# Side-chain swaps in a nanobody against a DUF2442 protein

The target is a bacterial protein containing a DUF2442 domain.

Target sequence: MIPKVIEIKPLEGYRLWLRFHDGTSGTVDLSAELWGPMFEPLKDKNLFAQATIDPELETVTWPNGADLAPEFLYQQTVQS

Its site combines helical residues, including E33, F39 and P70 to F72, with loop residues such as I2, W35, L57 and D67. Acidic side chains lie among hydrophobic ones. The binder is a nanobody, numbered sequentially along its chain.

Starting binder: EVQLVESGGGLVQAGGSLRLSCVASGIIIDLNRMAWYRQPPGNERDWVATIRGGRIHYADSVKGRFTVSRDNAKNTLYLQMNSLEPEDTATYYCWDKRNQIWGQGTLVTVSS

Predicted structure:
């Protein structure tokens, strides 16, 4: 079972509210993920807030090409 | 033919190490959009690690013990497993997200 992100709501404080195909939903805090060449630019709150769902990848992506493993996002959601 | 083939499984004592390989043939794959899963005997398939967006994410149960790597020239994905524990006993599968293809699996048995 590979989780699919079906809904996203960017929140303040480098957080996203997400819903998955199985009805699981919750808030993930991505502040600890904003390191390295691809993710450090997302510290710009305006860019971070432009998170969307890529329809092919069925996970969170940003305009600079960053994306995250849907399994990682799912793990973070169920732990919250 | 289009396929993913895992290899490198076997019997190992607790505390030991194994390296699994996943070889893709017959297709062009993006080794940056791959994952490892495992299925313990009598249980559901569990997530192990995923490569996406230039980053590798690990399940908490394997973080620090398992490492994913790639050899683009050989079209091969690797899983290095260290400090193996009996609960790591499972059939290990690689997964190609783009083509939605599973490999056949390779069995890892960790004895105490």
């Amino acid at each position: 079972m590979i989780p699919k992100v079906i809904e996203i709501k960017p929140l303040e404080g480098y957080r996203l509210w997400l819903r998955f195909h199985d009805g699981t939903s919750g808030t993930v805090d991505l502040s600890a993920e904003l390191w390295g060449p691809m993710f450090e630019p997302l510290k710009d709150k305006n860019l971070f807030a432009q998170a969307t769902i890529d329809p092919e990848l069925e996970t969170v992506t940003w305009p600079n090409g960053a994306d995250l493993a849907p399994e990682f996002l799912y793990q973070q959601t169920v732990q919250s | 033919e289009v396929q993913l083939v895992e290899s490198g499984g076997g019997l190992v004592q607790a505390g030991g190490s194994l390296r699994l390989s996943c070889v893709a043939s017959g297709i062009i794959i993006d080794l940056n959009r791959m994952a490892w899963y495992r299925q313990p005997p009598g249980n559901e398939r569990d997530w192990v690690a995923t490569i996406r967006g230039g980053r590798i994410h690990y399940a908490d149960s394997v973080k620090g013990r398992f490492t994913v790597s790639r050899d683009n020239a050989k079209n091969t994905l690797y899983l290095q497993m260290n400090s193996l524990e009996p609960e790591d006993t499972a059939t290990y599968y690689c997964w190609d997200k783009r083509n939605q293809i599973w490999g056949q699996g390779t069995l890892v048995t960790v004895s105490s």

Initially, the binder's CDR1 pairs R33 with target D67, while CDR2 reaches target E33, W35, F39 and F72, and CDR3 touches target I2. Framework residues meet target E71 and Q75. All structures and binding outcomes here are computed, and none has been tested by experiment. Each variant is built on, and compared with, the current lead, the best design so far.

## R33I and T50Y

The variant with R33I in CDR1 and T50Y in CDR2 probably binds much less strongly. In the starting binder, R33 forms a salt bridge with target D67 and rests on target L57, while T50 contacts target A69 and hydrogen-bonds to target E71. The variant has no reliable modelled pose. Lost charge or added bulk could be responsible, but the pair cannot be separated.

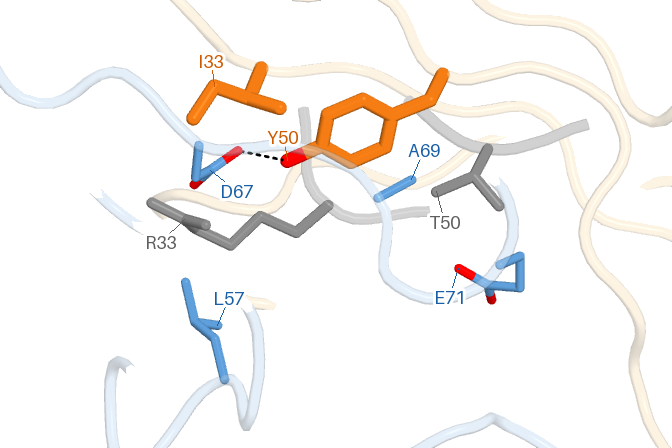
R33I and T50Y near target L57, D67, A69 and E71, with old side chains in gray, new ones in orange and target residues in blue. Only one of the repeated predictions is pictured each time, with dashes for its possible hydrogen bonds; the discussion ignores those that don't recur across predictions.

## H57V

For H57V in CDR2, the predicted consequence is a large loss of binding. The binder's histidine lies against target F72, whereas with valine the complex cannot be placed with confidence. A short, branched side chain may be a poor substitute for a flat ring beside this phenylalanine.

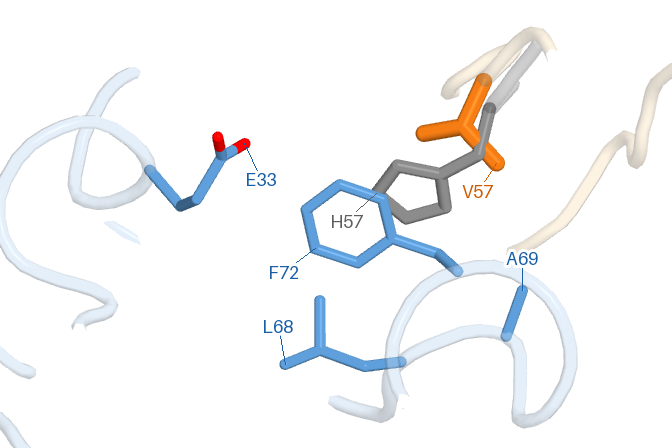
H57V beside target E33, L68, A69 and F72.

## G54D

G54D in CDR2 is predicted to leave the binder far better able to bind the target. Neither glycine nor aspartate makes a persistent target contact, so the contacts do not explain the gain. An effect on loop shape is possible. This variant becomes the current lead.

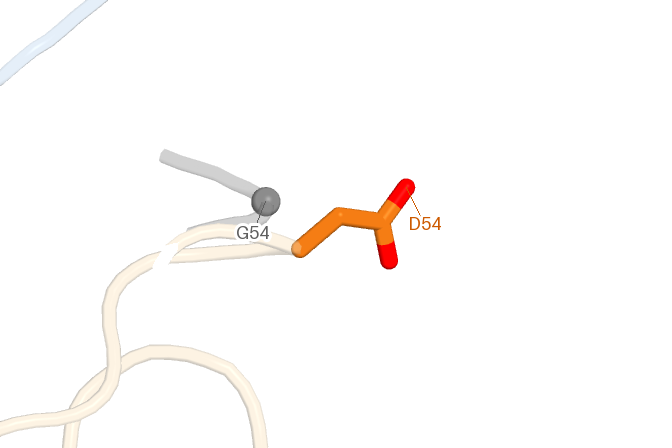
G54D, with no target residue close enough to be drawn.

## K97L

With K97L in CDR3, modelled binding appears essentially unaffected. The lysine hydrogen-bonds to the backbone of target E56, forms a salt bridge with target E58 and leans on target L57. Leucine retains only the last of these, which suggests that the charge is dispensable. Elsewhere, binder H57 gains contact with target E33, while binder T50 loses its hydrogen bond to target E71. The swap is not kept.

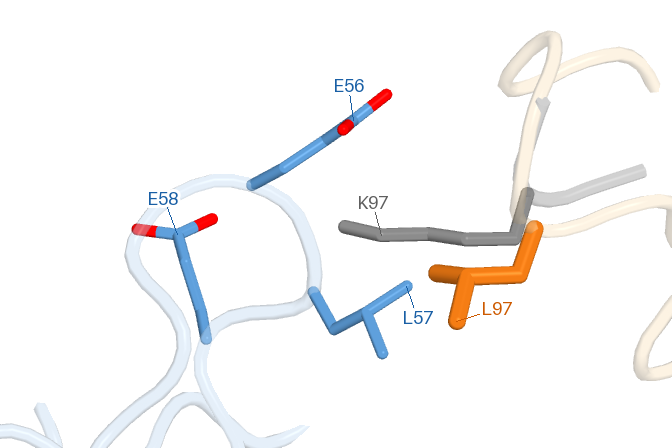
K97L beside target E56, L57 and E58.

## K97H

Carrying K97H, the binder is predicted to bind more strongly than the current lead. Histidine gives up lysine's bonds to target E56 and E58, but hydrogen-bonds to the backbone of target L57 and packs against target L57 and P70. A ring offering both packing and a polar group may suit this spot better than lysine or leucine. Binder R33 also shifts from target L57 to A69. K97H joins G54D in the current lead.

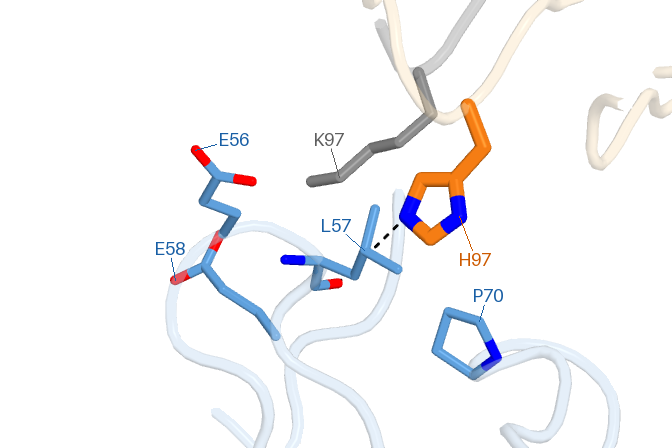
K97H among target E56, L57, E58 and P70.

## R33P and R52K

The prediction for R33P in CDR1 with R52K in CDR2 is a loss of binding. Binder R33 grips target D67 through a salt bridge and a backbone hydrogen bond, and rests on target L68 and A69. Proline touches only target L57. Lysine at binder position 52 preserves arginine's salt bridge to target D67, while binder H97 trades its contacts with target L57 for a hydrogen bond to target E71. Losing R33 is a plausible cause, though neither swap is isolated, and both are dropped.

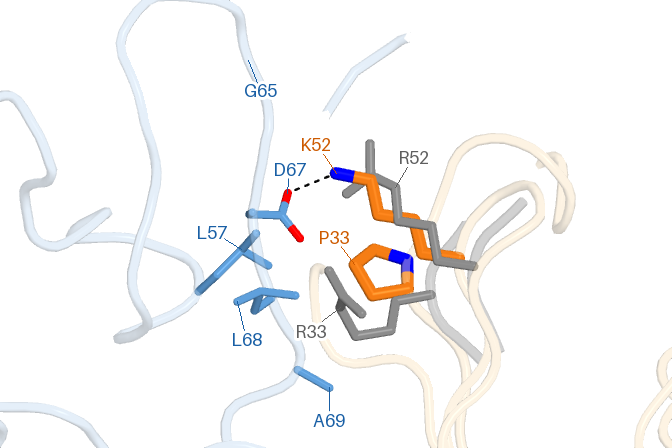
R33P and R52K near target L57, D67, L68 and A69.

## A35Y and H57N

The variant combining A35Y in CDR1 with H57N in CDR2 probably binds far less strongly. In the current lead, binder A35 only grazes target E71, and binder H57 both contacts target F72 and hydrogen-bonds to target E33. No dependable pose emerges for the variant. Tyrosine may crowd the interface, or asparagine may fail to replace the ring.

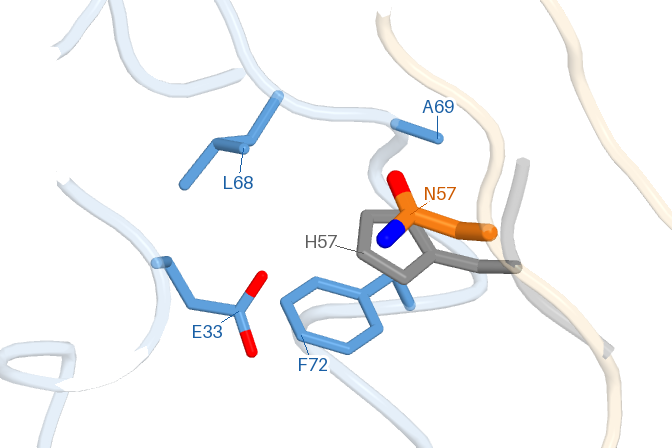
H57N beside target E33, L68, A69 and F72.

## R55S

The computed effect of R55S in CDR2 is a large loss of binding. Arginine forms a salt bridge with target E33, hydrogen-bonds to the backbone of target E33 and W35, and lies along target W35 and F39. Serine holds no lasting contact. Because polar bonds and packing vanish together, this variant cannot show which matters more.

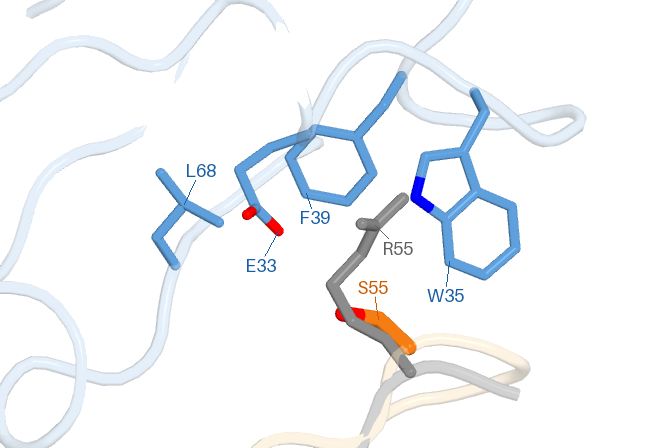
R55S facing target E33, W35 and F39.

## R55L

R55L is expected to leave the binder about as able to bind as the current lead. Leucine loses arginine's polar bonds but packs against target E33, W35 and F39. Binder L31 and R52 gain contact with target M38, while binder H97 loses target P70 and binder W102 loses target I2. Set beside serine, leucine suggests that covering the aromatic patch matters more than charge. The current lead retains R55.

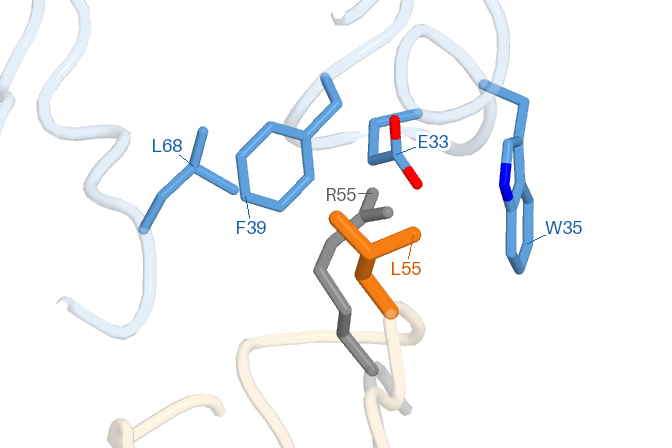
R55L facing target E33, W35 and F39.

## T50K and R55W

In the presence of T50K and R55W, both in CDR2, predicted binding is greatly diminished. The swaps replace a small threonine against target A69 and the arginine spanning target E33, W35 and F39. The model finds no trustworthy pose. Either the long lysine or the broad tryptophan may fit badly, so tryptophan alone cannot be judged.

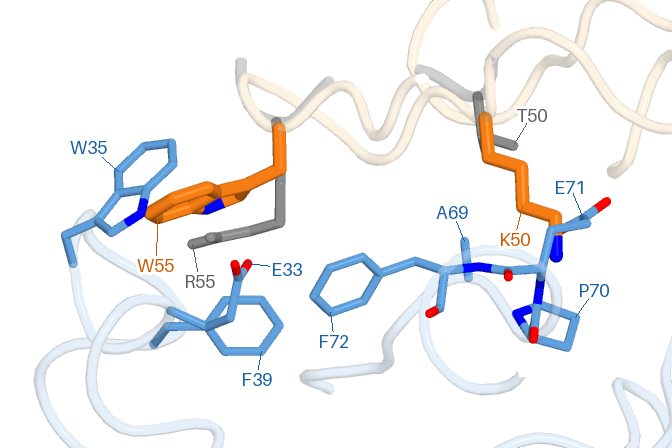
T50K and R55W, laid onto the earlier design's pose, near target E33, W35, F39, A69 and E71.

## D54N

Carrying D54N in CDR2, the binder roughly matches the current lead in predicted binding. Aspartate and asparagine each just brush target W35. They are similar in shape, so the negative charge seems unnecessary. D54 stays.

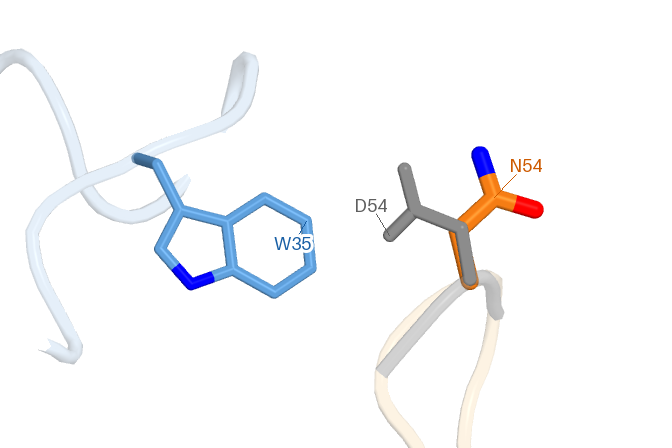
D54N near target W35.

## M34I and W95R

For M34I in CDR1 with W95R in CDR3, the prediction is a gain in binding. Binder position 34 has no consistent target contact before or after, and arginine at binder position 95 packs on target I2 as tryptophan does. Binder R98 gains contact with target L57. A subtle loop adjustment or extra positive charge near an acidic site might help, but neither swap can be credited alone. Both enter the current lead.

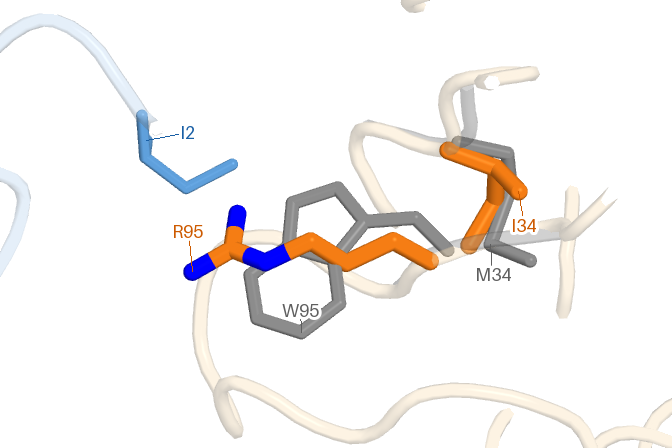
M34I and W95R, shown with target I2.

## H57L

The H57L variant probably binds much less strongly. Leucine in this CDR2 position keeps contact with target F72 and adds target A69, but loses histidine's hydrogen bond to target E33. Binder R33 also loses target L68 and A69, and binder R55 loses its bond to the backbone of target W35. As with valine, hydrophobicity seems insufficient; histidine's flat, polar ring may help seat its neighbours.

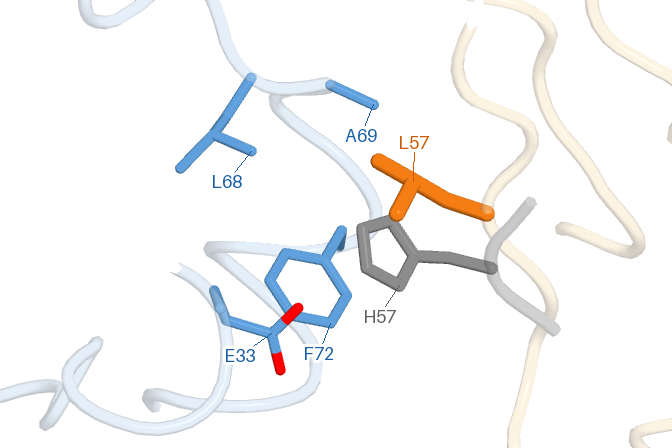
H57L beside target E33, L68, A69 and F72.

## D54S

The predicted consequence of D54S is a large loss of binding. Serine, like aspartate, makes only glancing contact with target W35. The salt bridge between binder R98 and target E56 disappears, but the local contacts do not explain why. Simply having a side chain in place of glycine seems not to be enough.

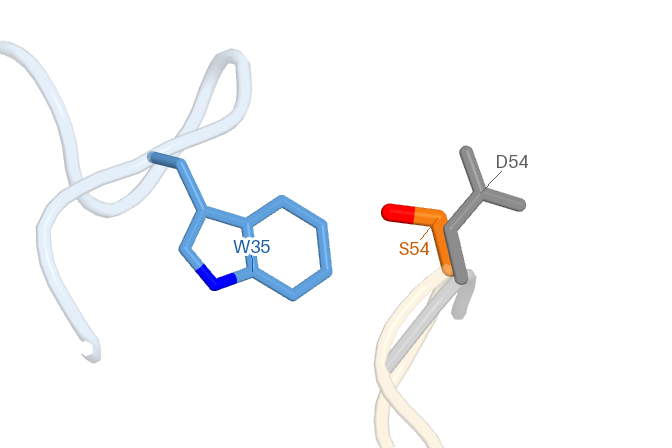
D54S near target W35.

## R33K

R33K in CDR1 is predicted to leave the binder far less able to bind. Lysine keeps the salt bridge to target D67 but loses the backbone hydrogen bond, and packs on target L57 instead of L68 and A69. Binder R98 loses target L57, and renewed contacts from binder T50 and R52 to target E71 and A69 apparently do not compensate. Arginine's flat guanidinium group, with its several hydrogen-bond donors, seems to supply more than charge.

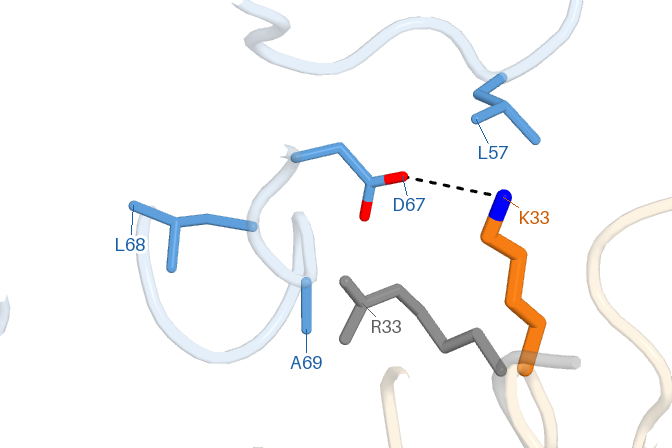
R33K among target L57, D67, L68 and A69.

## D54E

With D54E, computed binding appears about unchanged. Glutamate, like aspartate, scarcely reaches target W35, and the swap is not kept. Aspartate, asparagine and glutamate all carry a side-chain carbonyl that glycine and serine lack, which might support the CDR2 loop, although the target contacts cannot confirm this.

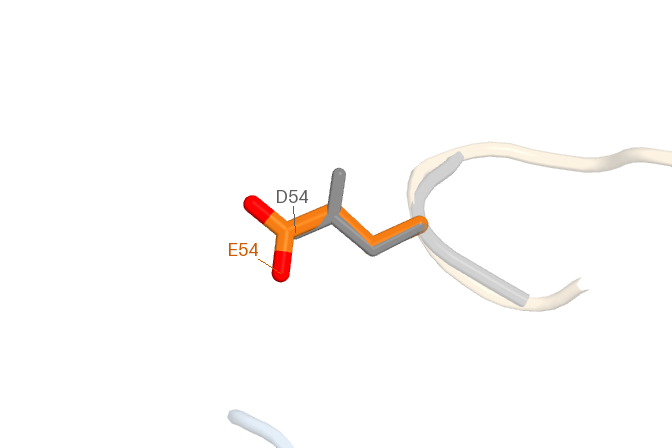
D54E, with no target residue near enough to appear.

## What this target wants from a binder

The best design carries M34I, G54D, W95R and K97H. It has a confidently modelled interface and is predicted to bind far better than the starting binder.

Final binder: EVQLVESGGGLVQAGGSLRLSCVASGIIIDLNRIAWYRQPPGNERDWVATIRGDRIHYADSVKGRFTVSRDNAKNTLYLQMNSLEPEDTATYYCRDHRNQIWGQGTLVTVSS

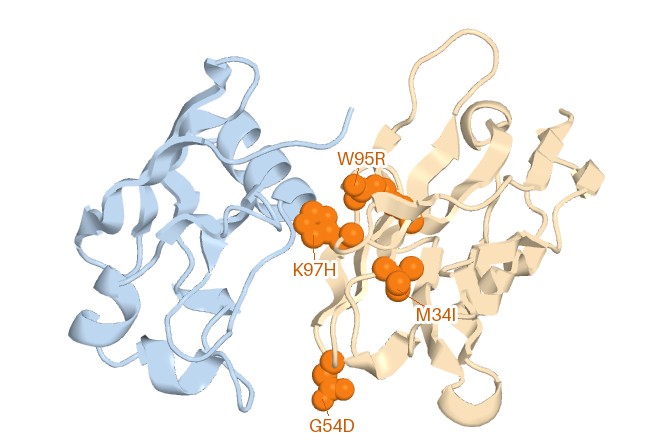
The final complex, with the target in pale blue, the binder in pale orange and side chains that differ from the start as orange spheres.

The predictions favor arginine at binder position 33, gripping target D67, and histidine at 57, between target E33 and F72. Binder position 55 needs enough side chain to cover target W35 and F39, as arginine or leucine does. Histidine is preferred at 97, against target L57 and P70. Position 54 favors aspartate, asparagine or glutamate despite minimal contact, and I34 with R95 is supported only as a pair.

The binder's Y37, W47 and D60 meet target E71, F72 and Q75 in both the first and final designs, but their importance is untested.

The predictions argue against lysine at binder position 33, valine or leucine at 57, serine at 55, and glycine or serine at 54. Larger residues at 35 and 50 are suspect, though they appear only in double swaps. Across this acidic site, the models favor side chains that fit the local shape, and matching charge alone is not enough.